Designing a nanobody against an arrestin-like protein

The target is an arrestin-like N-terminal domain-containing protein from Planctomycetia.

Target sequence: MQFDPLISIRLDLADREYQSGDILECEYQIDAVESEEMHAVEAAVLWYTSGKGDEDQGIHYYQRETRKSRHLDQPDLRVLTHFTTTLPNSPFSYEGTNLKIQWCVRVRILIQRDGPNLREYIHDQGFQLHRLPLLQS

Starting nanobody, numbered sequentially rather than by an antibody scheme: QVQLQESGGGLVQPGGSLRLSCAASGTMTNNGSYGWYRQAPGKERELVASILPGNETDYAESVEGRFTISRDNVKNTLYLQMNSLKPEDTAMYYCRDLIPLSWGQGTQVTVSS

In silico complex, binder last:
Amino acid sequence: MQFDPLISIRLDLADREYQSGDILECEYQIDAVESEEMHAVEAAVLWYTSGKGDEDQGIHYYQRETRKSRHLDQPDLRVLTHFTTTLPNSPFSYEGTNLKIQWCVRVRILIQRDGPNLREYIHDQGFQLHRLPLLQS
Amino acid sequence: QVQLQESGGGLVQPGGSLRLSCAASGTMTNNGSYGWYRQAPGKERELVASILPGNETDYAESVEGRFTISRDNVKNTLYLQMNSLKPEDTAMYYCRDLIPLSWGQGTQVTVSS
């Protein structure tokens, strides 16, 4: 019996409330999968809009590792991985009637198990990005 | 909401070719992520190919060398060129925008002698 991979994402702030210019620290790891089954892992910090009006999206941070990187030193793509990124000045999280702007850390993995087919697994950890109050002095 | 509409499926003989298209209502960009997936009856949906930021691509081993994913950002269209088709390629094919996670309606590909 095979189990689905477990993707774990941990952000440094427990309440997941950030302000512009903050450093977001993230750790992630993959479990319930053998190292040789991992084809690729991607981590991203991204945002997107939903609701009425034009759809928009962006990727603030992106990292990808693949089986080809194993050629030189045979890295284990499942291991606990840490990254940081400085959060931008826009767009901010927004929860309105006609528009929502949502931020998340996404980990996406591709698994090859029994045979030549790829399976995709995605886990999103949402967070809030707020405007840093500025004082003019 | 981004809407996705697949086309180009059909019945084809083994060894034949088809080109699937996926028209998106939103703007496609070089920093976007998109994929083609397929689902045969009684099977789970599986990744066929993806195209990622920086034009990096992934292919299932079962289709590598035979299928090619591409995108046209002017036409806002994702393509899957399928060559040397085999009966085991028979499935409903779906496109997906990975940001936000959106699915198309699907287009049937049937490879039969």

All structures and binding effects here are computed by a model, not measured.

1. What happens when the nanobody has tryptophan in place of Thr57, asparagine in place of Arg96 and valine in place of Leu98? Thr57 grazes target Arg64, Arg96 forms a salt bridge with target Glu120, and Leu98 contacts target Arg106 and Arg108. The variant is far less likely to bind, by the model, so the starting design remains the parent sequence. No reliable pose emerges. Losing the salt bridge may contribute, but the substitutions cannot be judged separately.

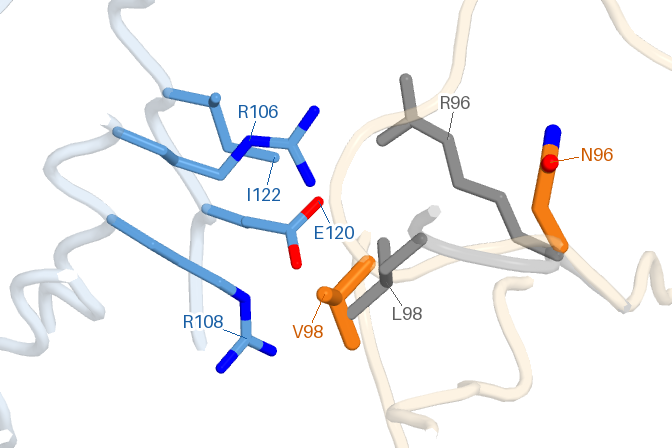
Valine in place of Leu98 and asparagine in place of Arg96, overlaid on the parent pose, with old side chains gray, new ones orange and target Arg106, Arg108, Glu120 and Ile122 blue. The close-ups each come from a single predicted structure, whose polar contacts are dashed; some don't hold up in repeat predictions, and the text doesn't count them.

2. Binder Leu101 rests against target Arg106 and Ile122. What does isoleucine in its place do? The modelled interaction gets weaker. Ile101 keeps only the Arg106 contact, perhaps because branching nearer the backbone changes its reach.

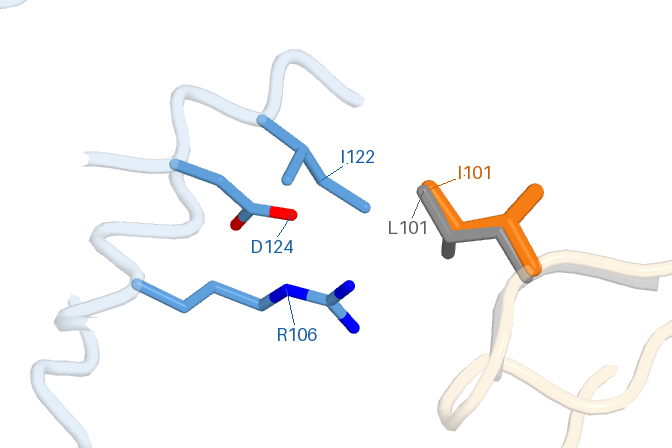
Isoleucine in place of Leu101, with target Arg106, Ile122 and Asp124.

3. What about isoleucine in place of Asp58, valine in place of Ile99 and threonine in place of Pro100? Asp58 bonds with target His39 and Arg64, touches Leu110 and lies near negatively charged Glu42. In CDR3, Ile99 contacts target Leu46, Gln57 and Ile59, and Pro100 meets target Tyr48. This design is predicted to bind far more tightly and becomes the parent sequence. Ile58 keeps only Leu110, Val99 adds Tyr48 and shifts its backbone hydrogen bond from Gln57 to target Arg106, and Thr100 stays on Tyr48. Binder Asp97 also gains a hydrogen bond to Gln57. Less charge repulsion and a better-seated loop are both plausible, though neither is isolated.

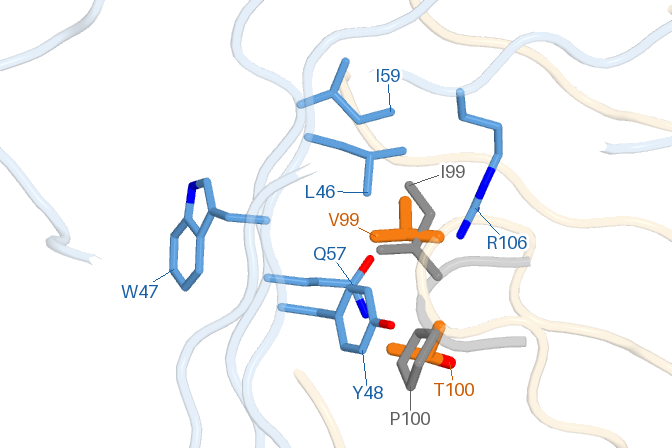
Valine in place of Ile99 and threonine in place of Pro100, with target Leu46, Tyr48, Gln57, Ile59 and Arg106.

4. Asn31, in CDR1, only brushes target Ile59. Does glycine in its place matter? The variant underperforms the parent in silico. The faint contact persists, while binder Gln1 loses a backbone hydrogen bond to target Gly51. Local contacts do not explain the result.

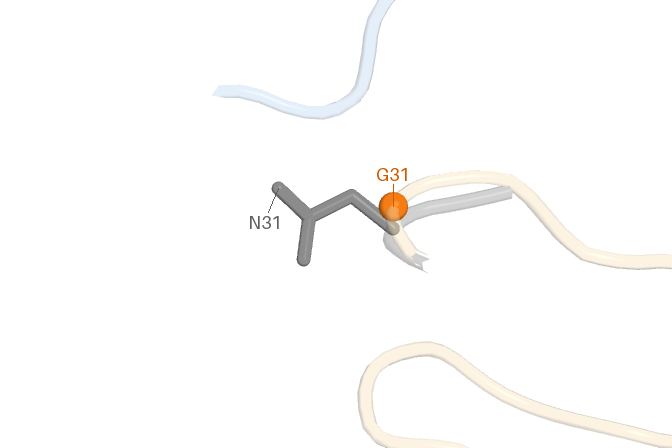
Glycine in place of Asn31, with no target residue near enough to draw.

5. How does the binder fare with threonine in place of Asp97, which hydrogen-bonds to target Gln57? It is predicted to bind more weakly. Thr97 finds no lasting partner, and new bonds elsewhere apparently fail to compensate. Its hydroxyl may not reach where the carboxylate does.

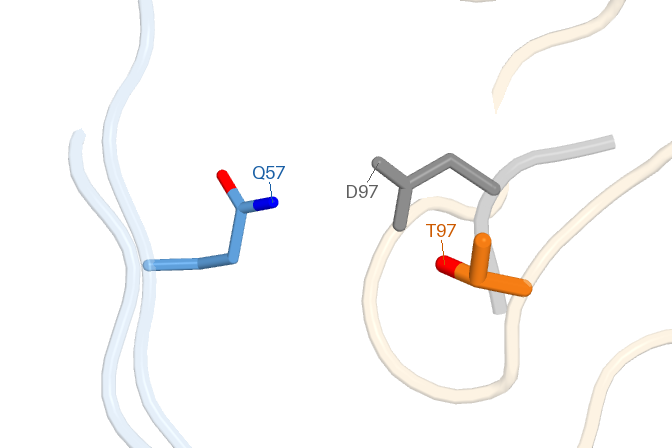
Threonine in place of Asp97, with target Gln57.

6. What follows from serine in place of Tyr34, alanine in place of Pro53 and serine in place of Asp97? Tyr34 has no stable target contact, Pro53 meets target Tyr62 and Arg64, and Asp97 bonds to target Gln57. By the model, binding becomes less likely. Ala53 preserves both contacts and Ser34 grazes target Arg108, but Ser97 loses Gln57. That loss echoes step 5, although the other substitutions may share the blame.

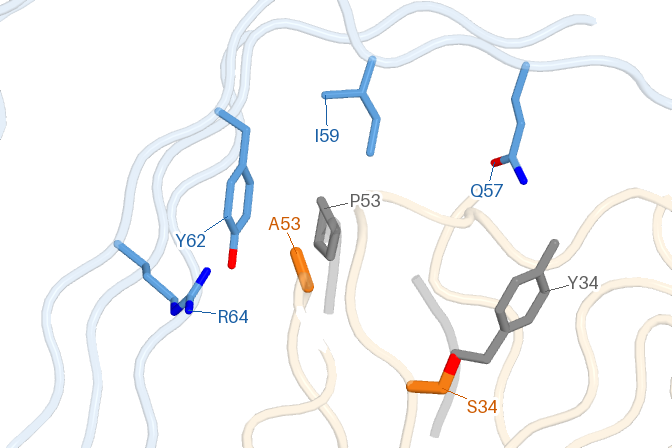
Alanine in place of Pro53 and serine in place of Tyr34, with target Gln57, Ile59, Tyr62 and Arg64.

7. Binder Leu52 lies against target Glu42 and Arg64, Arg96 pairs with target Glu120, and the Leu98 backbone bonds to target Arg106. What if phenylalanine stands in place of both leucines, and glutamate in place of Arg96? The modelled interaction gets much weaker. Both rings add contacts, Phe52 with target Ala40, Thr66 and Leu110, and Phe98 with target Arg106 and Arg108. However, Glu96 puts a negative charge beside Glu120, and that repulsion may outweigh the extra packing.

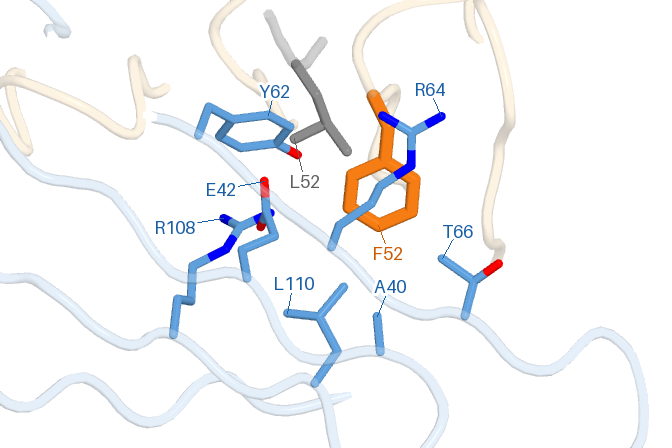
Phenylalanine in place of Leu52, with target Ala40, Glu42, Arg64, Thr66 and Leu110.

8. What comes of isoleucine in place of Leu52, serine in place of Thr100 and glutamate in place of Leu101? On the target, Leu52 touches Glu42 and Arg64, Thr100 touches Tyr48, and Leu101 touches Arg106. The design underperforms badly in silico. The model cannot place it with confidence, so contacts offer no explanation.

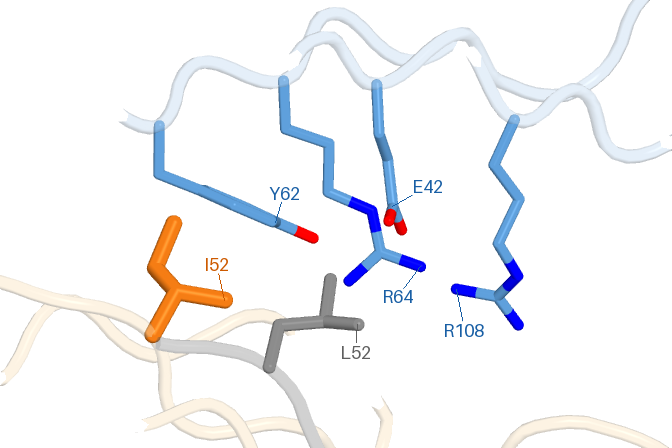
Isoleucine in place of Leu52, with target Glu42, Tyr62, Arg64 and Arg108.

9. What does isoleucine in place of Leu52 do alone, where leucine meets target Glu42 and Arg64? Predicted binding is weaker. Ile52 trades Glu42 for target Tyr62, and binder Ser50 and Pro53 lose their hydrogen bonds to target Arg108 and Arg64. The altered branching probably unsettles CDR2. The larger drop in step 8 suggests that its other substitutions add harm.

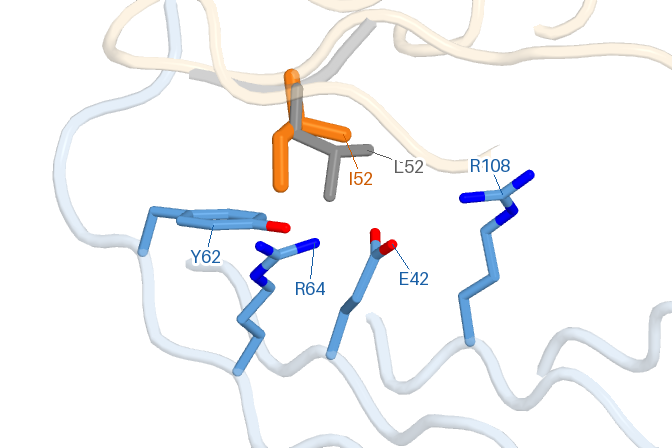
Isoleucine in place of Leu52, beside target Glu42, Tyr62, Arg64 and Arg108.

10. Glu56, in CDR2, lies against target Arg64 and forms a salt bridge with it. What does phenylalanine in its place bring? The variant outperforms in silico and becomes the parent sequence. Phe56 covers both Arg64 and target Thr66, while binder Leu52 leaves Arg64. Aromatic rings pair well with arginine, and the broader packing seems to be worth more than the salt bridge.

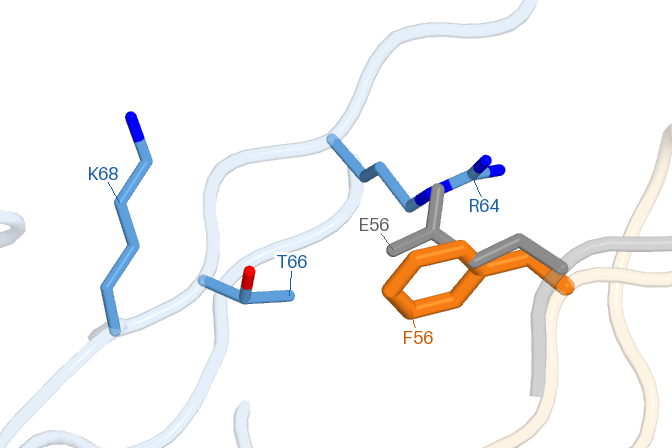
Phenylalanine in place of Glu56, with target Arg64, Thr66 and Lys68.

11. What is the effect of arginine in place of Pro53, which sits on target Tyr62 and bonds through its backbone to target Arg64? The model makes binding far less likely. There is no dependable pose to inspect, but a long, charged side chain may not fit where compact proline does.

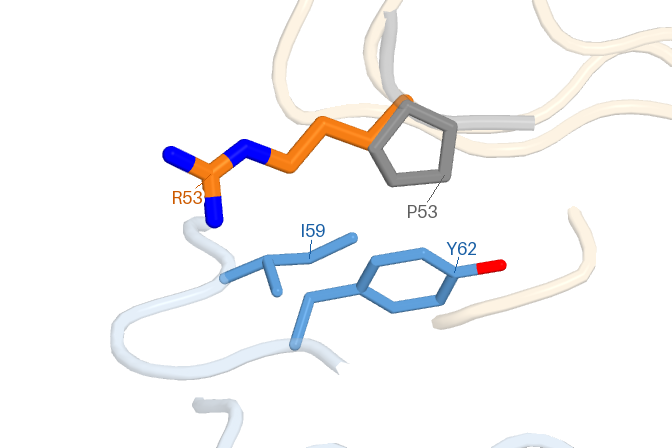
Arginine in place of Pro53, overlaid on the parent pose, with target Ile59 and Tyr62.

12. How does leucine do in place of Asp97, the partner of target Gln57? The nanobody is predicted to bind much more weakly. Leu97 merely skims target Glu55, and binder Val99 loses target Tyr48. A nonpolar side chain cannot hydrogen-bond to Gln57, which likely accounts for part of the drop.

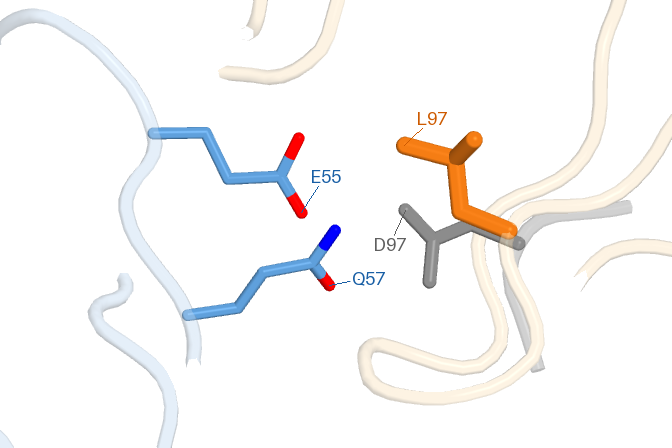
Leucine in place of Asp97, with target Glu55 and Gln57.

13. Binder Ile58 nestles against target Leu110. What changes with threonine in its place? The modelled interaction weakens. Thr58 hardly reaches Leu110, suggesting that this hydrophobic spot prefers a larger, nonpolar partner.

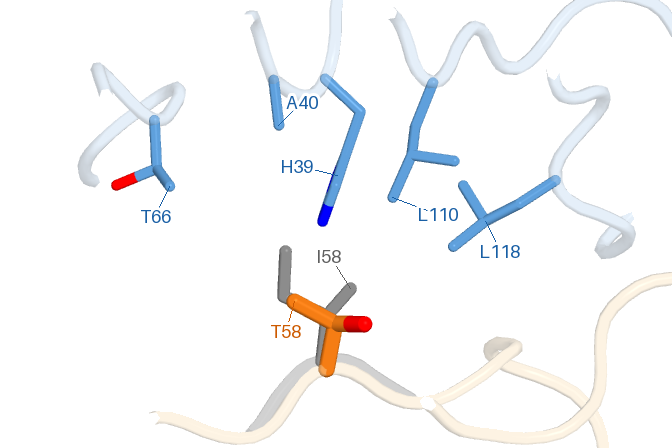
Threonine in place of Ile58, with target His39, Ala40, Leu110 and Leu118.

14. What results from histidine in place of Arg96, asparagine in place of Asp97 and phenylalanine in place of Leu101? The old residues contact target Glu120, Gln57 and Arg106, respectively. Predicted binding is about the same, and the parent sequence is kept. His96 loses the salt bridge, Asn97 bonds to target Glu55 as well as Gln57, and Phe101 adds target Ile122. Gains and losses may cancel.

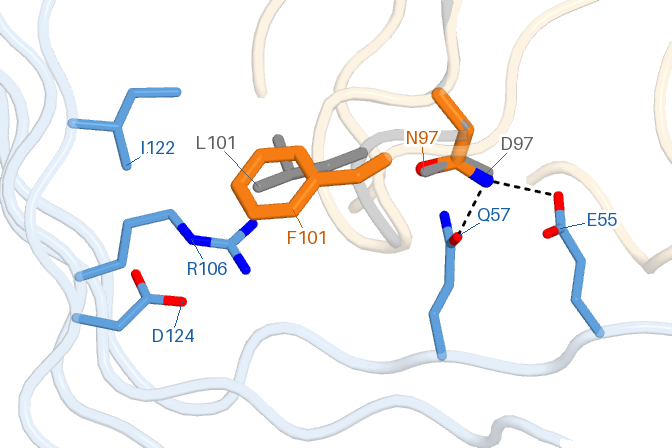
Phenylalanine in place of Leu101 and asparagine in place of Asp97, with target Glu55, Gln57, Arg106 and Ile122.

15. What about arginine in place of Ser33, leucine in place of Phe56 and aspartate in place of Thr100? Ser33 brushes target Ile59, Phe56 covers target Arg64 and Thr66, and Thr100 meets target Tyr48. In silico, the variant underperforms by a wide margin. Its pose is too uncertain to reveal which substitution is responsible.

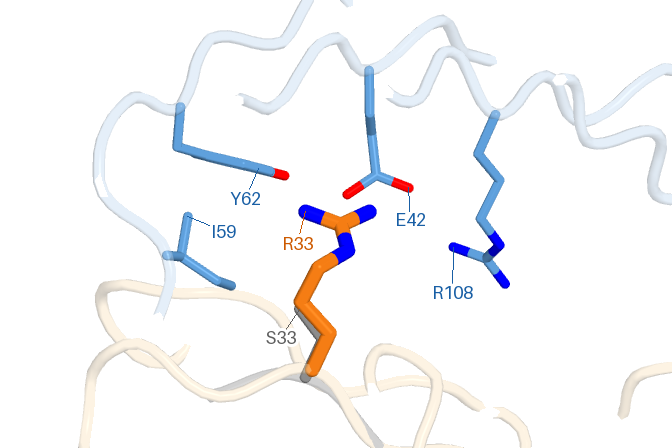
Arginine in place of Ser33, overlaid on the parent pose, with target Glu42, Ile59, Tyr62 and Arg108.

16. How does the design respond to threonine in place of Tyr34, glutamine in place of Phe56 and asparagine in place of Val99? Tyr34 grazes target Gln57, Phe56 lies on target Arg64 and Thr66, and Val99 sits among target Leu46, Tyr48, Gln57 and Ile59. It is far less likely to bind, by the model. Thr34 skims target Arg108, Gln56 bonds to Arg64 but gives up Thr66, and Asn99 loses Leu46, Ile59 and the backbone bond to target Arg106. Reduced nonpolar packing is a likely cause, though no substitution is isolated.

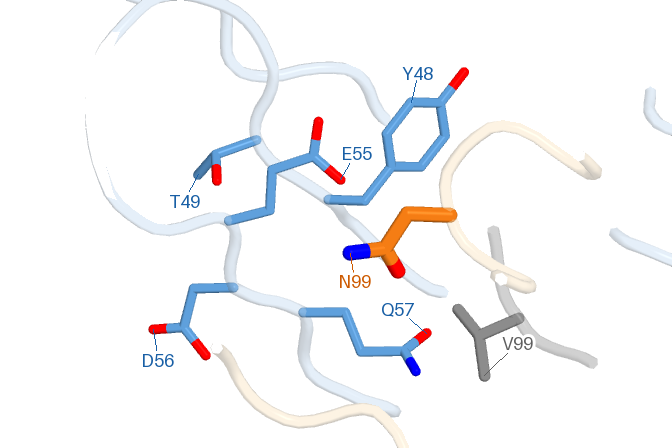
Asparagine in place of Val99, with the parent overlaid on the new pose, near target Tyr48, Glu55 and Gln57.

The best design combines steps 3 and 10, carrying Phe56, Ile58, Val99 and Thr100, and is predicted to bind far more tightly than the start.

Final sequence: QVQLQESGGGLVQPGGSLRLSCAASGTMTNNGSYGWYRQAPGKERELVASILPGNFTIYAESVEGRFTISRDNVKNTLYLQMNSLKPEDTAMYYCRDLVTLSWGQGTQVTVSS

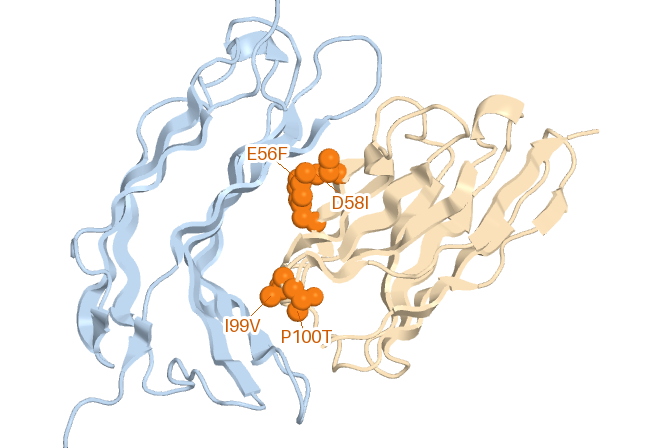
The final complex, with the target pale blue, the binder pale orange and side chains that differ from the start as orange spheres.

The predictions favor an interface carried mainly by CDR2 and CDR3. In CDR2, they prefer an aromatic ring at 56 against target Arg64 and Thr66, a nonpolar side chain at 58 against target Leu110, and retention of Leu52 and Pro53. In CDR3, they favor a residue at 97 that can hydrogen-bond to target Gln57, and leucine over isoleucine at 101. Less certainly, since the evidence comes from combined substitutions, they favor a small hydrophobic residue at 99 against target Leu46 and Ile59, and no negative charge at 96 facing target Glu120. They argue against glycine at binder position 31, arginine at 53 and leucine at 97.